# Substitutions in a nanobody designed against the Leptospira head-tail adaptor protein

The target is the head-tail adaptor protein of Leptospira.

Target sequence: MILSSLAQSLLPHRKNVSLFVKGPKAKDDNGEWHDSIAVRHDLIWPTTSVSSRQFQLSADGDYTTEDRNFFQLITEESLFDIKQGDEFLYKTTYFVVKDIKDMTEEAGYLRYVCKKKIPQTPPRTS

Starting nanobody, numbered sequentially along the chain: QVQLVESGGGLVQAGGSLRLSCAASGLTVDDYAMGWFRQAPGKEREFVAAILRSGITRYADSVKGRFTISRDNSKNTQYLQMNSLKPEDTAVYYCAASFGIPLKWQDGVDYWGQGTQVTVSS

In silico complex, binder last:
């Protein structure tokens, strides 16, 4: 599959990242809800810091250069199903998905706009 | 136990509309990628539509612009609104739920419904 010019510009930014897809909440035998168990995926996906231009264009204005974009390139037939609240790990820092920009038709990728997680608590995986 | 139960199928004239429903139990529809596949006689089961947990929708090219997938969390149900139906849409329609890898290929489906027949007469 031939990548668009925009998607090709992301290739130098591919890094080792981990995606944590949070599972459904569950009730225990006492009727109490549990936090979701996340499934971890180790991936090589483009990622960039949120730029000054990017947060100047945001209506919310909440982002800083500590926040990150993660990109899912549409070069395979299937997509990871990622939603707000799922998490990424890049190097030693966890990020939470806050917004999803679906550029699939325009550019052949999804952009996940993520805030640096506060506090830096790893997602539960077991 | 997870169950997906389809309803709303039937016979309709070409150009008509139907709305399929898939009521879920044992899972919450906004925690999964939800979708529809269909199988015509003598053909392989094929992807029709999906709605991801994020709310992003995907459609097979053959139904784009005519079908709309949606979900109603208060009823724990997903829907497929099928407009401008053609005889080529005749098939058994299956509700599907997937966690993790949505959706183009039936190998990623974790739970299936039993199917509902849709027949479009010319």
């Amino acid at each position: 599959m031939i990548l668009s010019s925009l998607a090709q510009s992301l290739l130098p930014h591919r890094k080792n990242v981990s995606l944590f897809v949070k599972g459904p909440k569950a009730k225990d035998d006492n009727g109490e809800w549990h936090d979701s168990i996340a499934v971890r995926h180790d991936l090589i996906w483009p990622t960039t810091s949120v730029s000054s231009r990017q947060f100047q264009l945001s209506a919310d204005g909440d982002y800083t250069t500590e926040d990150r974009n993660f990109f899912q390139l549409i070069t395979e037939e299937s997509l990871f199903d990622i939603k707000q609240g799922d998490e990424f790990l890049y190097k030693t820092t966890y990020f939470v998905v806050k917004d999803i920009k679906d550029m699939t038709e325009e550019a052949g990728y999804l952009r996940y706009v993520c805030k640096k997680k506060i506090p830096q608590t790893p997602p539960r995986t077991s | 136990q997870v169950q997906l139960v389809e309803s709303g199928g039937g016979l309709v004239q070409a150009g008509g509309s139907l709305r399929l429903s898939c009521a879920a139990s044992g899972l919450t529809v906004d925690d999964y990628a939800m979708g529809w596949f269909r199988q015509a006689p003598g053909k392989e089961r094929e992807f029709v539509a999906a709605i991801l947990r994020s709310g992003i929708t995907r459609y097979a090219d053959s139904v784009k612009g005519r079908f709309t997938i949606s979900r109603d969390n208060s009823k724990n149900t997903q829907y497929l609104q099928m407009n401008s139906l053609k005889p080529e849409d005749t098939a058994v329609y299956y509700c599907a739920a997937s966690f993790g890898i949505p959706l183009k290929w039936q190998d990623g489906v974790d739970y299936w419904g039993q199917g509902t027949q849709v027949t479009v007469s010319s």

Every structure and effect described here is a computed prediction, and no binding has been measured.

## The CDR2 and CDR3 contact surface

The first design, p.Arg53Lys in the binder's CDR2, ranks far lower than the starting sequence. Arg53 forms salt bridges with target Asp81 and Asp86 and hydrogen bonds to the backbone of target Lys22 and Asp81. With lysine, the nanobody cannot be placed reliably. The charge is conserved, so the site probably depends on arginine's broad guanidinium group, which donates hydrogen bonds in several directions.

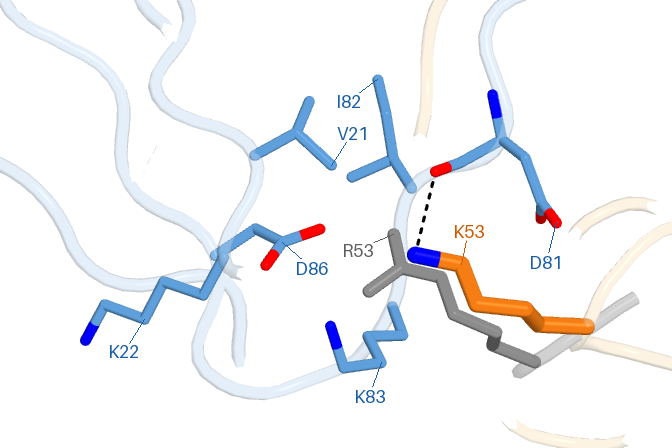
The p.Arg53Lys site, with the old side chain gray, the new one orange, and target residues including Lys22, Asp81 and Asp86 blue. In every panel, a dashed line is a polar contact in that particular model; the text goes by what most predictions agree on, which may be fewer bonds.

In CDR3, p.Ile101Thr strengthens the modelled interaction, and this design becomes the parent sequence. Ile101 only grazes target Leu79, and threonine has no lasting contact. However, the backbone of binder Gly100 gains a hydrogen bond to target His41, while binder Asp31 loses its salt bridge with target Lys83. The benefit may be indirect, arising from how the loop settles.

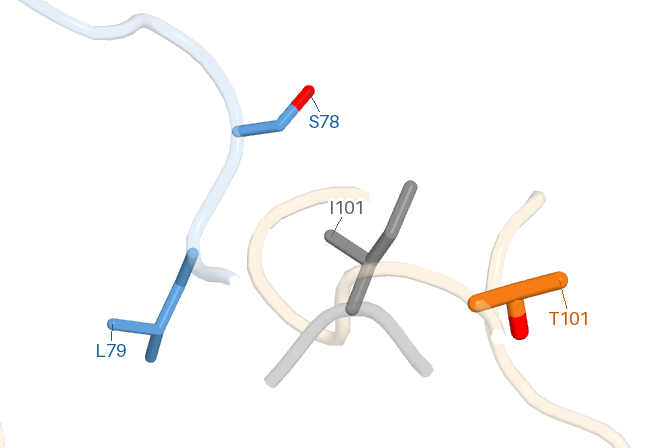
The p.Ile101Thr substitution beside target Ser78 and Leu79.

With p.Arg58Lys in CDR2, the design ranks lower than the parent sequence. Lysine preserves the salt bridge with target Asp102, along with hydrogen bonding and packing at target Thr104, but loses arginine's contact with target Leu79. A positive charge alone appears insufficient to reproduce arginine's fit.

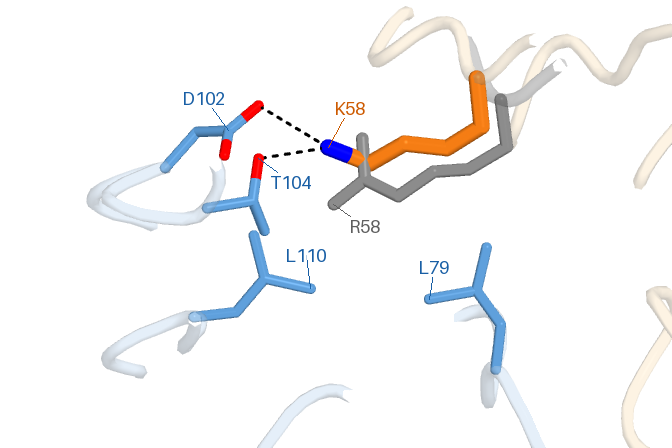
Target Leu79, Asp102 and Thr104 around p.Arg58Lys.

The CDR3 substitution p.Gly100Pro ranks higher and is carried forward. Glycine's hydrogen bond to target His41 gives way to one between the backbones of Pro100 and target Asp81. Binder Asp31 regains its salt bridge, and binder Tyr32 and Pro102 settle against target Pro24 and Asp81, respectively, although binder Ala33, Leu52 and Arg58 give up some packing. Proline restricts a backbone that glycine leaves flexible, which may hold the loop in a suitable shape.

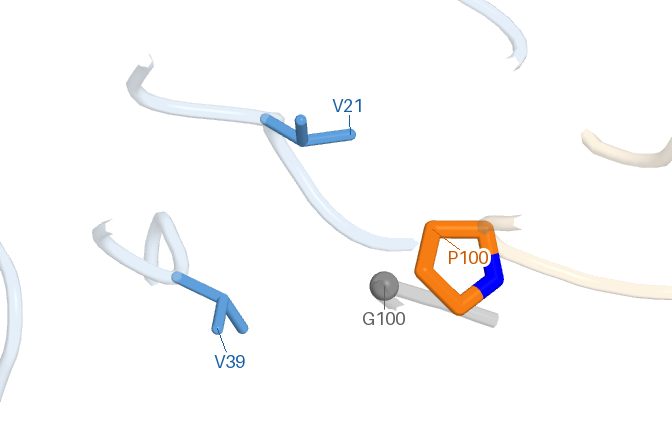
The p.Gly100Pro substitution with target Val21 and Val39.

Introducing p.Arg53Leu makes the modelled interaction much weaker. Leucine's hydrocarbon side chain can neither pair with target Asp81 and Asp86 nor donate hydrogen bonds to the target backbone, which plausibly explains why no dependable complex emerges.

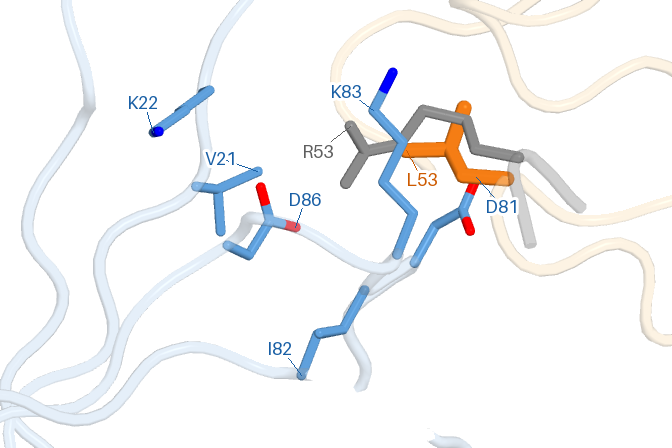
The p.Arg53Leu variant laid onto the parent's pose, with target Lys22, Asp81 and Asp86.

The design carrying p.Pro100Phe ranks far lower. Phenylalanine lies against target Val21, Gly23 and Val39, but the backbone hydrogen bond with target Asp81 disappears, and binder Pro102 and Ser54 leave target Phe80 and Lys83, respectively. The added hydrophobic contact seems a poor exchange for the loop shape that proline supports.

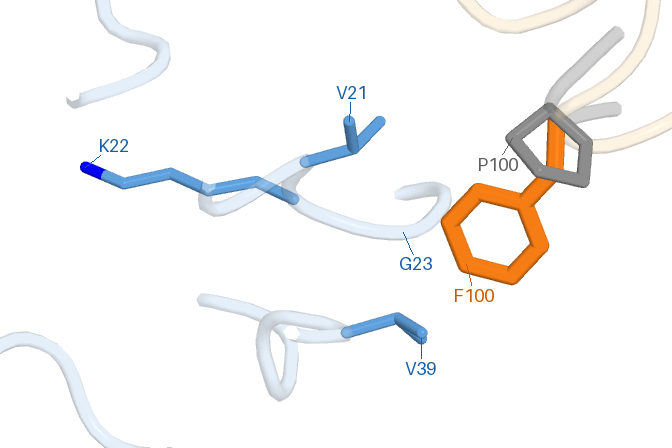
Target Val21, Gly23 and Val39 around p.Pro100Phe.

## CDR2 and the target's acidic patches

A large drop in rank follows p.Arg58Thr. Arginine reaches target Asp102 and Thr104, whereas threonine merely brushes target Leu79, and binder Pro100 loses its backbone bond with target Asp81. Threonine is probably too short to span the gap, and new packing by binder Leu52, Ile56 and Pro100 does not compensate.

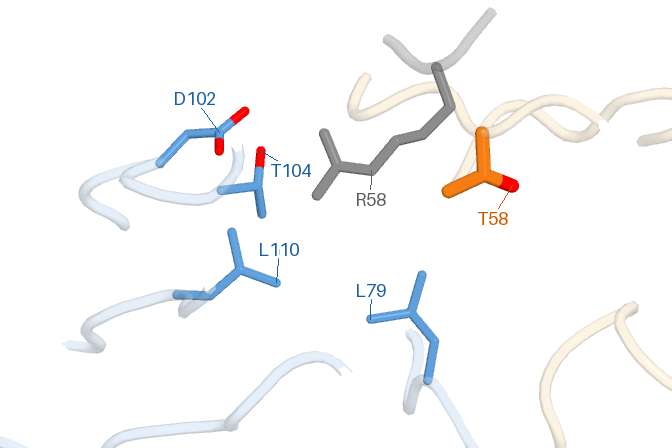
The p.Arg58Thr substitution with target Leu79, Asp102 and Thr104.

The modelled interaction is also much weaker with p.Arg58Asn. Although asparagine can form hydrogen bonds, it replaces none of arginine's contacts, again suggesting inadequate reach. Binder Ile56 also parts from target Asp102, and the backbone bond of binder Pro100 is lost.

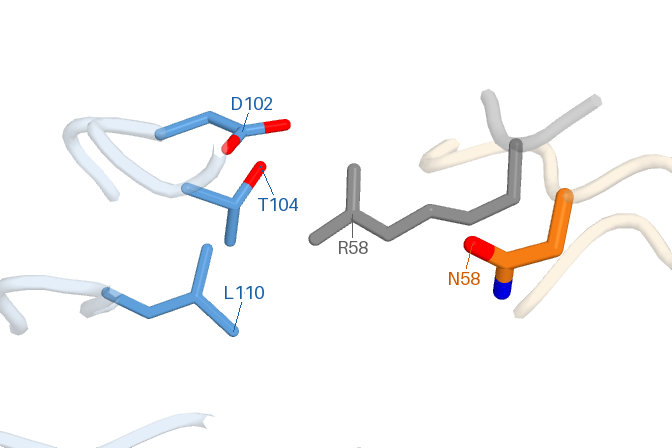
Target Asp102, Thr104 and Leu110 near p.Arg58Asn.

With p.Arg58Leu, the rank is essentially unchanged, and the parent sequence keeps arginine. Leucine forfeits the salt bridge and hydrogen bond but rests against target Leu79 and Thr104, while binder Ile56 gains contact with target Ile100 and Leu110. Nonpolar packing apparently offsets these losses and others at binder Asp31, Tyr32 and Pro100, so a charge at position 58 seems dispensable.

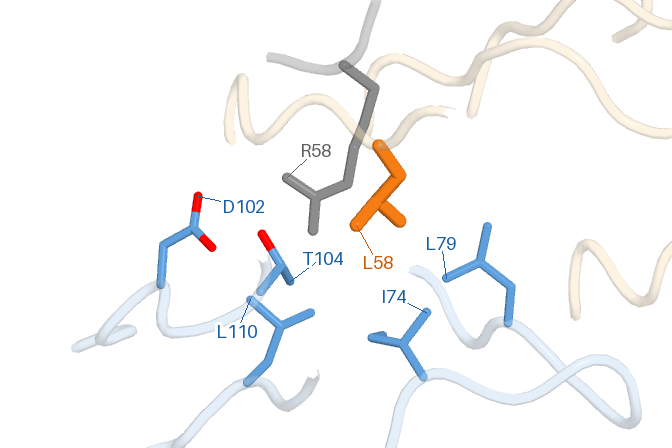
The p.Arg58Leu substitution among target Leu79, Thr104 and Leu110.

The p.Ser54Tyr design ranks far below the parent sequence. Serine sits against target Lys83, and with tyrosine the nanobody has no well-defined position. A bulky ring may crowd this spot and disturb the neighbouring binder Arg53.

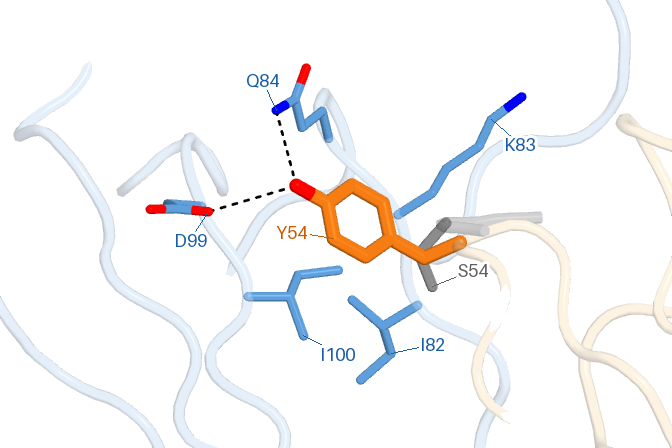
Target Ile82, Lys83 and Gln84 around p.Ser54Tyr.

At the adjacent position, p.Arg53Tyr greatly weakens the modelled interaction and yields no trustworthy arrangement of the chains. Tyrosine offers a hydroxyl group, but this neutral donor is presumably no substitute for a cation bridging target Asp81 and Asp86.

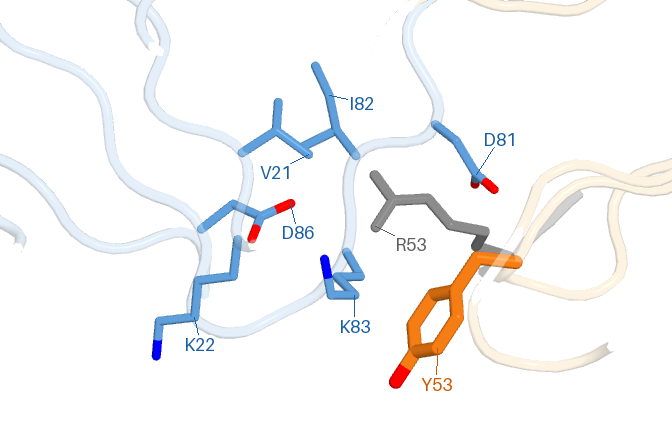
The p.Arg53Tyr substitution with target Lys22, Asp81 and Asp86.

The design with p.Arg58Tyr ranks lower. The ring meets target Ile74 and Leu79 in place of Asp102 and Thr104, and binder Asp31, Tyr32 and Ser54 lose contacts. Its hydrophobic packing may explain why tyrosine costs less than threonine or asparagine, although, unlike leucine, it abandons target Thr104.

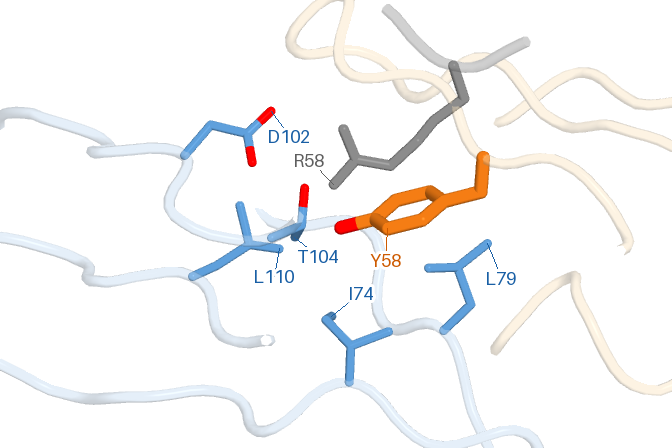
Target Ile74, Leu79, Asp102 and Thr104 around p.Arg58Tyr.

For p.Arg53Phe, the rank falls steeply. Phenylalanine supplies bulk without arginine's salt bridges or side-chain hydrogen bonds, and the binding position becomes uncertain. Together with lysine, leucine and tyrosine, it suggests that the site between target Asp81 and Asp86 needs both arginine's charge and its geometry.

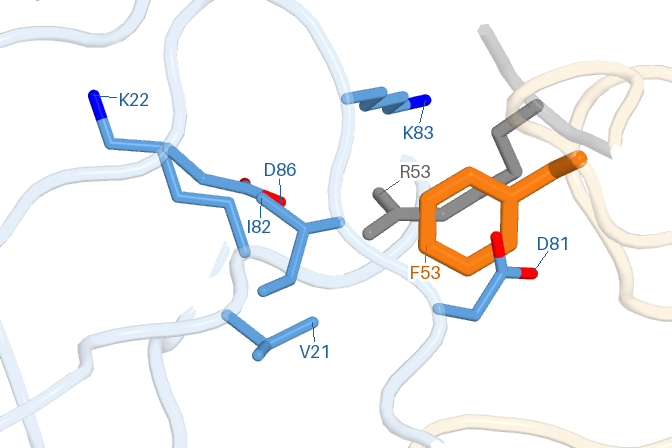
The p.Arg53Phe substitution beside target Asp81, Lys83 and Asp86.

The modelled interaction becomes far weaker with p.Ser54Thr. Threonine keeps the hydroxyl and adds only a methyl group, yet no reliable complex is predicted. As with tyrosine, the likely cause is a lack of room where serine meets target Lys83, though no clash can be established from so uncertain a structure.

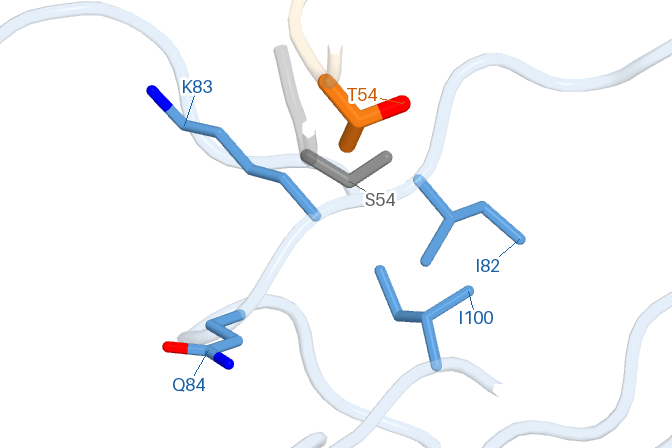
Target Ile82, Lys83 and Gln84 near p.Ser54Thr.

## Hydrophobic side chains of CDR3 and CDR2

In CDR3, p.Trp105Lys ranks far higher and enters the parent sequence. Tryptophan lies against target Leu79, whereas lysine has no persistent partner on the target, and binder Pro100 gains packing against target Phe80. Removing the large ring may let the loop seat better, but the contacts alone do not explain so large a gain.

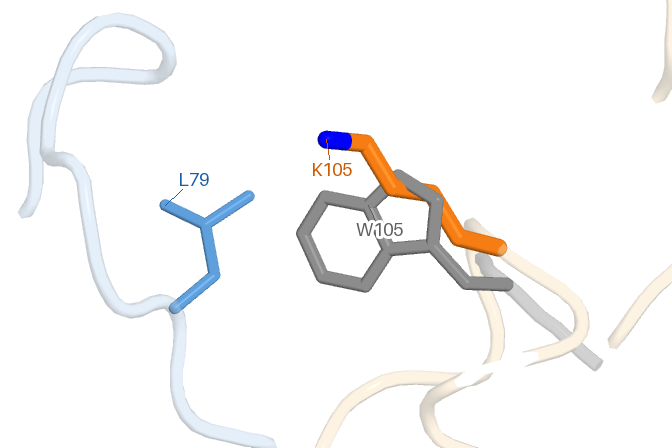
The p.Trp105Lys substitution with target Leu79.

The CDR2 substitution p.Ile56Thr weakens the modelled interaction. Isoleucine presses against target Asp102, which threonine scarcely reaches. Even beside an acidic residue, the larger nonpolar side chain seems more useful than a hydroxyl that finds no partner.

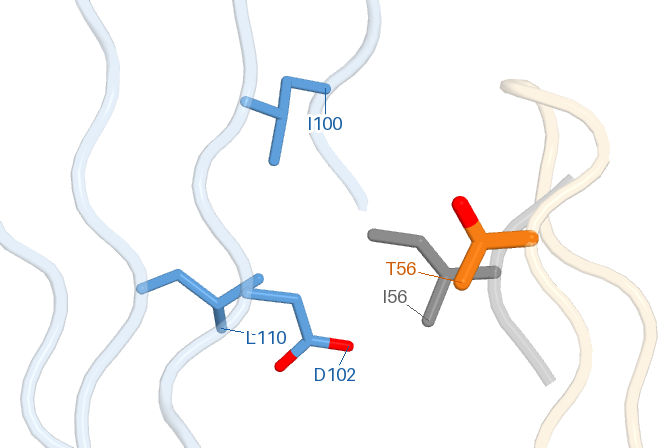
Target Ile100, Asp102 and Leu110 around p.Ile56Thr.

With p.Phe99Thr in CDR3, the design ranks much lower. The phenyl ring covers target Val21, Lys22, Gly23 and Pro24, of which threonine retains only Pro24. Binder Pro100 also loses its contacts with target Phe80 and Asp81, and binder Pro102 leaves target Leu79. A flat ring suits the exposed backbone around a glycine and probably anchors the rest of CDR3.

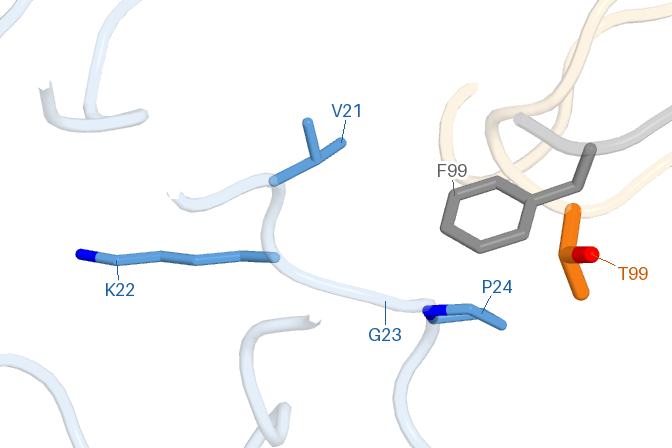
The p.Phe99Thr substitution alongside target Val21 through Pro24.

A lower rank results from p.Leu52Tyr in CDR2. Tyrosine keeps leucine's packing against target Asp81 and adds a hydrogen bond to target Glu77, which also gains salt bridges with binder Arg58 and Lys104. Binder Pro100, however, separates from target Phe80. Polar contacts must compete with water, so the new ones may be worth less than the lost packing.

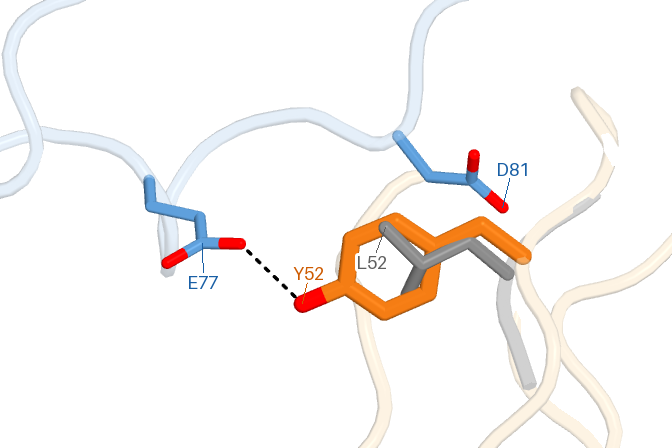
Target Glu77 and Asp81 beside p.Leu52Tyr.

## The interface as a whole

The best design is p.Gly100Pro/p.Ile101Thr/p.Trp105Lys, which ranks far higher than the starting nanobody and has a confidently predicted interface.

Its sequence is: QVQLVESGGGLVQAGGSLRLSCAASGLTVDDYAMGWFRQAPGKEREFVAAILRSGITRYADSVKGRFTISRDNSKNTQYLQMNSLKPEDTAVYYCAASFPTPLKKQDGVDYWGQGTQVTVSS

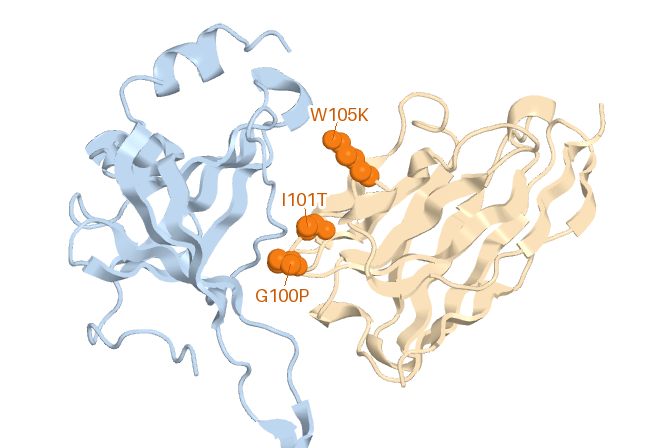
The final complex, with the target pale blue, the binder pale orange and the side chains that differ from the start as orange spheres.

The predictions favor a binder built around Arg53, which joins target Asp81 and Asp86 to the nearby backbone, and Phe99, whose ring covers target Val21 through Pro24. Within CDR2, they favor a small serine at position 54 and the aliphatic Leu52 and Ile56. Binder position 58 is best served by arginine, reaching target Asp102 and Thr104, or about equally by leucine, packing against target Leu79 and Thr104. Within CDR3, they favor proline at position 100, next to target Phe80 and Asp81, and the polar Thr101 and Lys105 over the original hydrophobic residues, although neither makes steady contact with the target.

The changes predicted to cost most are replacing binder Arg53, even with lysine, enlarging Ser54, placing a short polar residue at position 58, exchanging Phe99 for a small side chain, and putting phenylalanine in place of Pro100. Extra contacts, such as those to target Glu77, are not in themselves a reason to keep a substitution that disturbs the existing fit.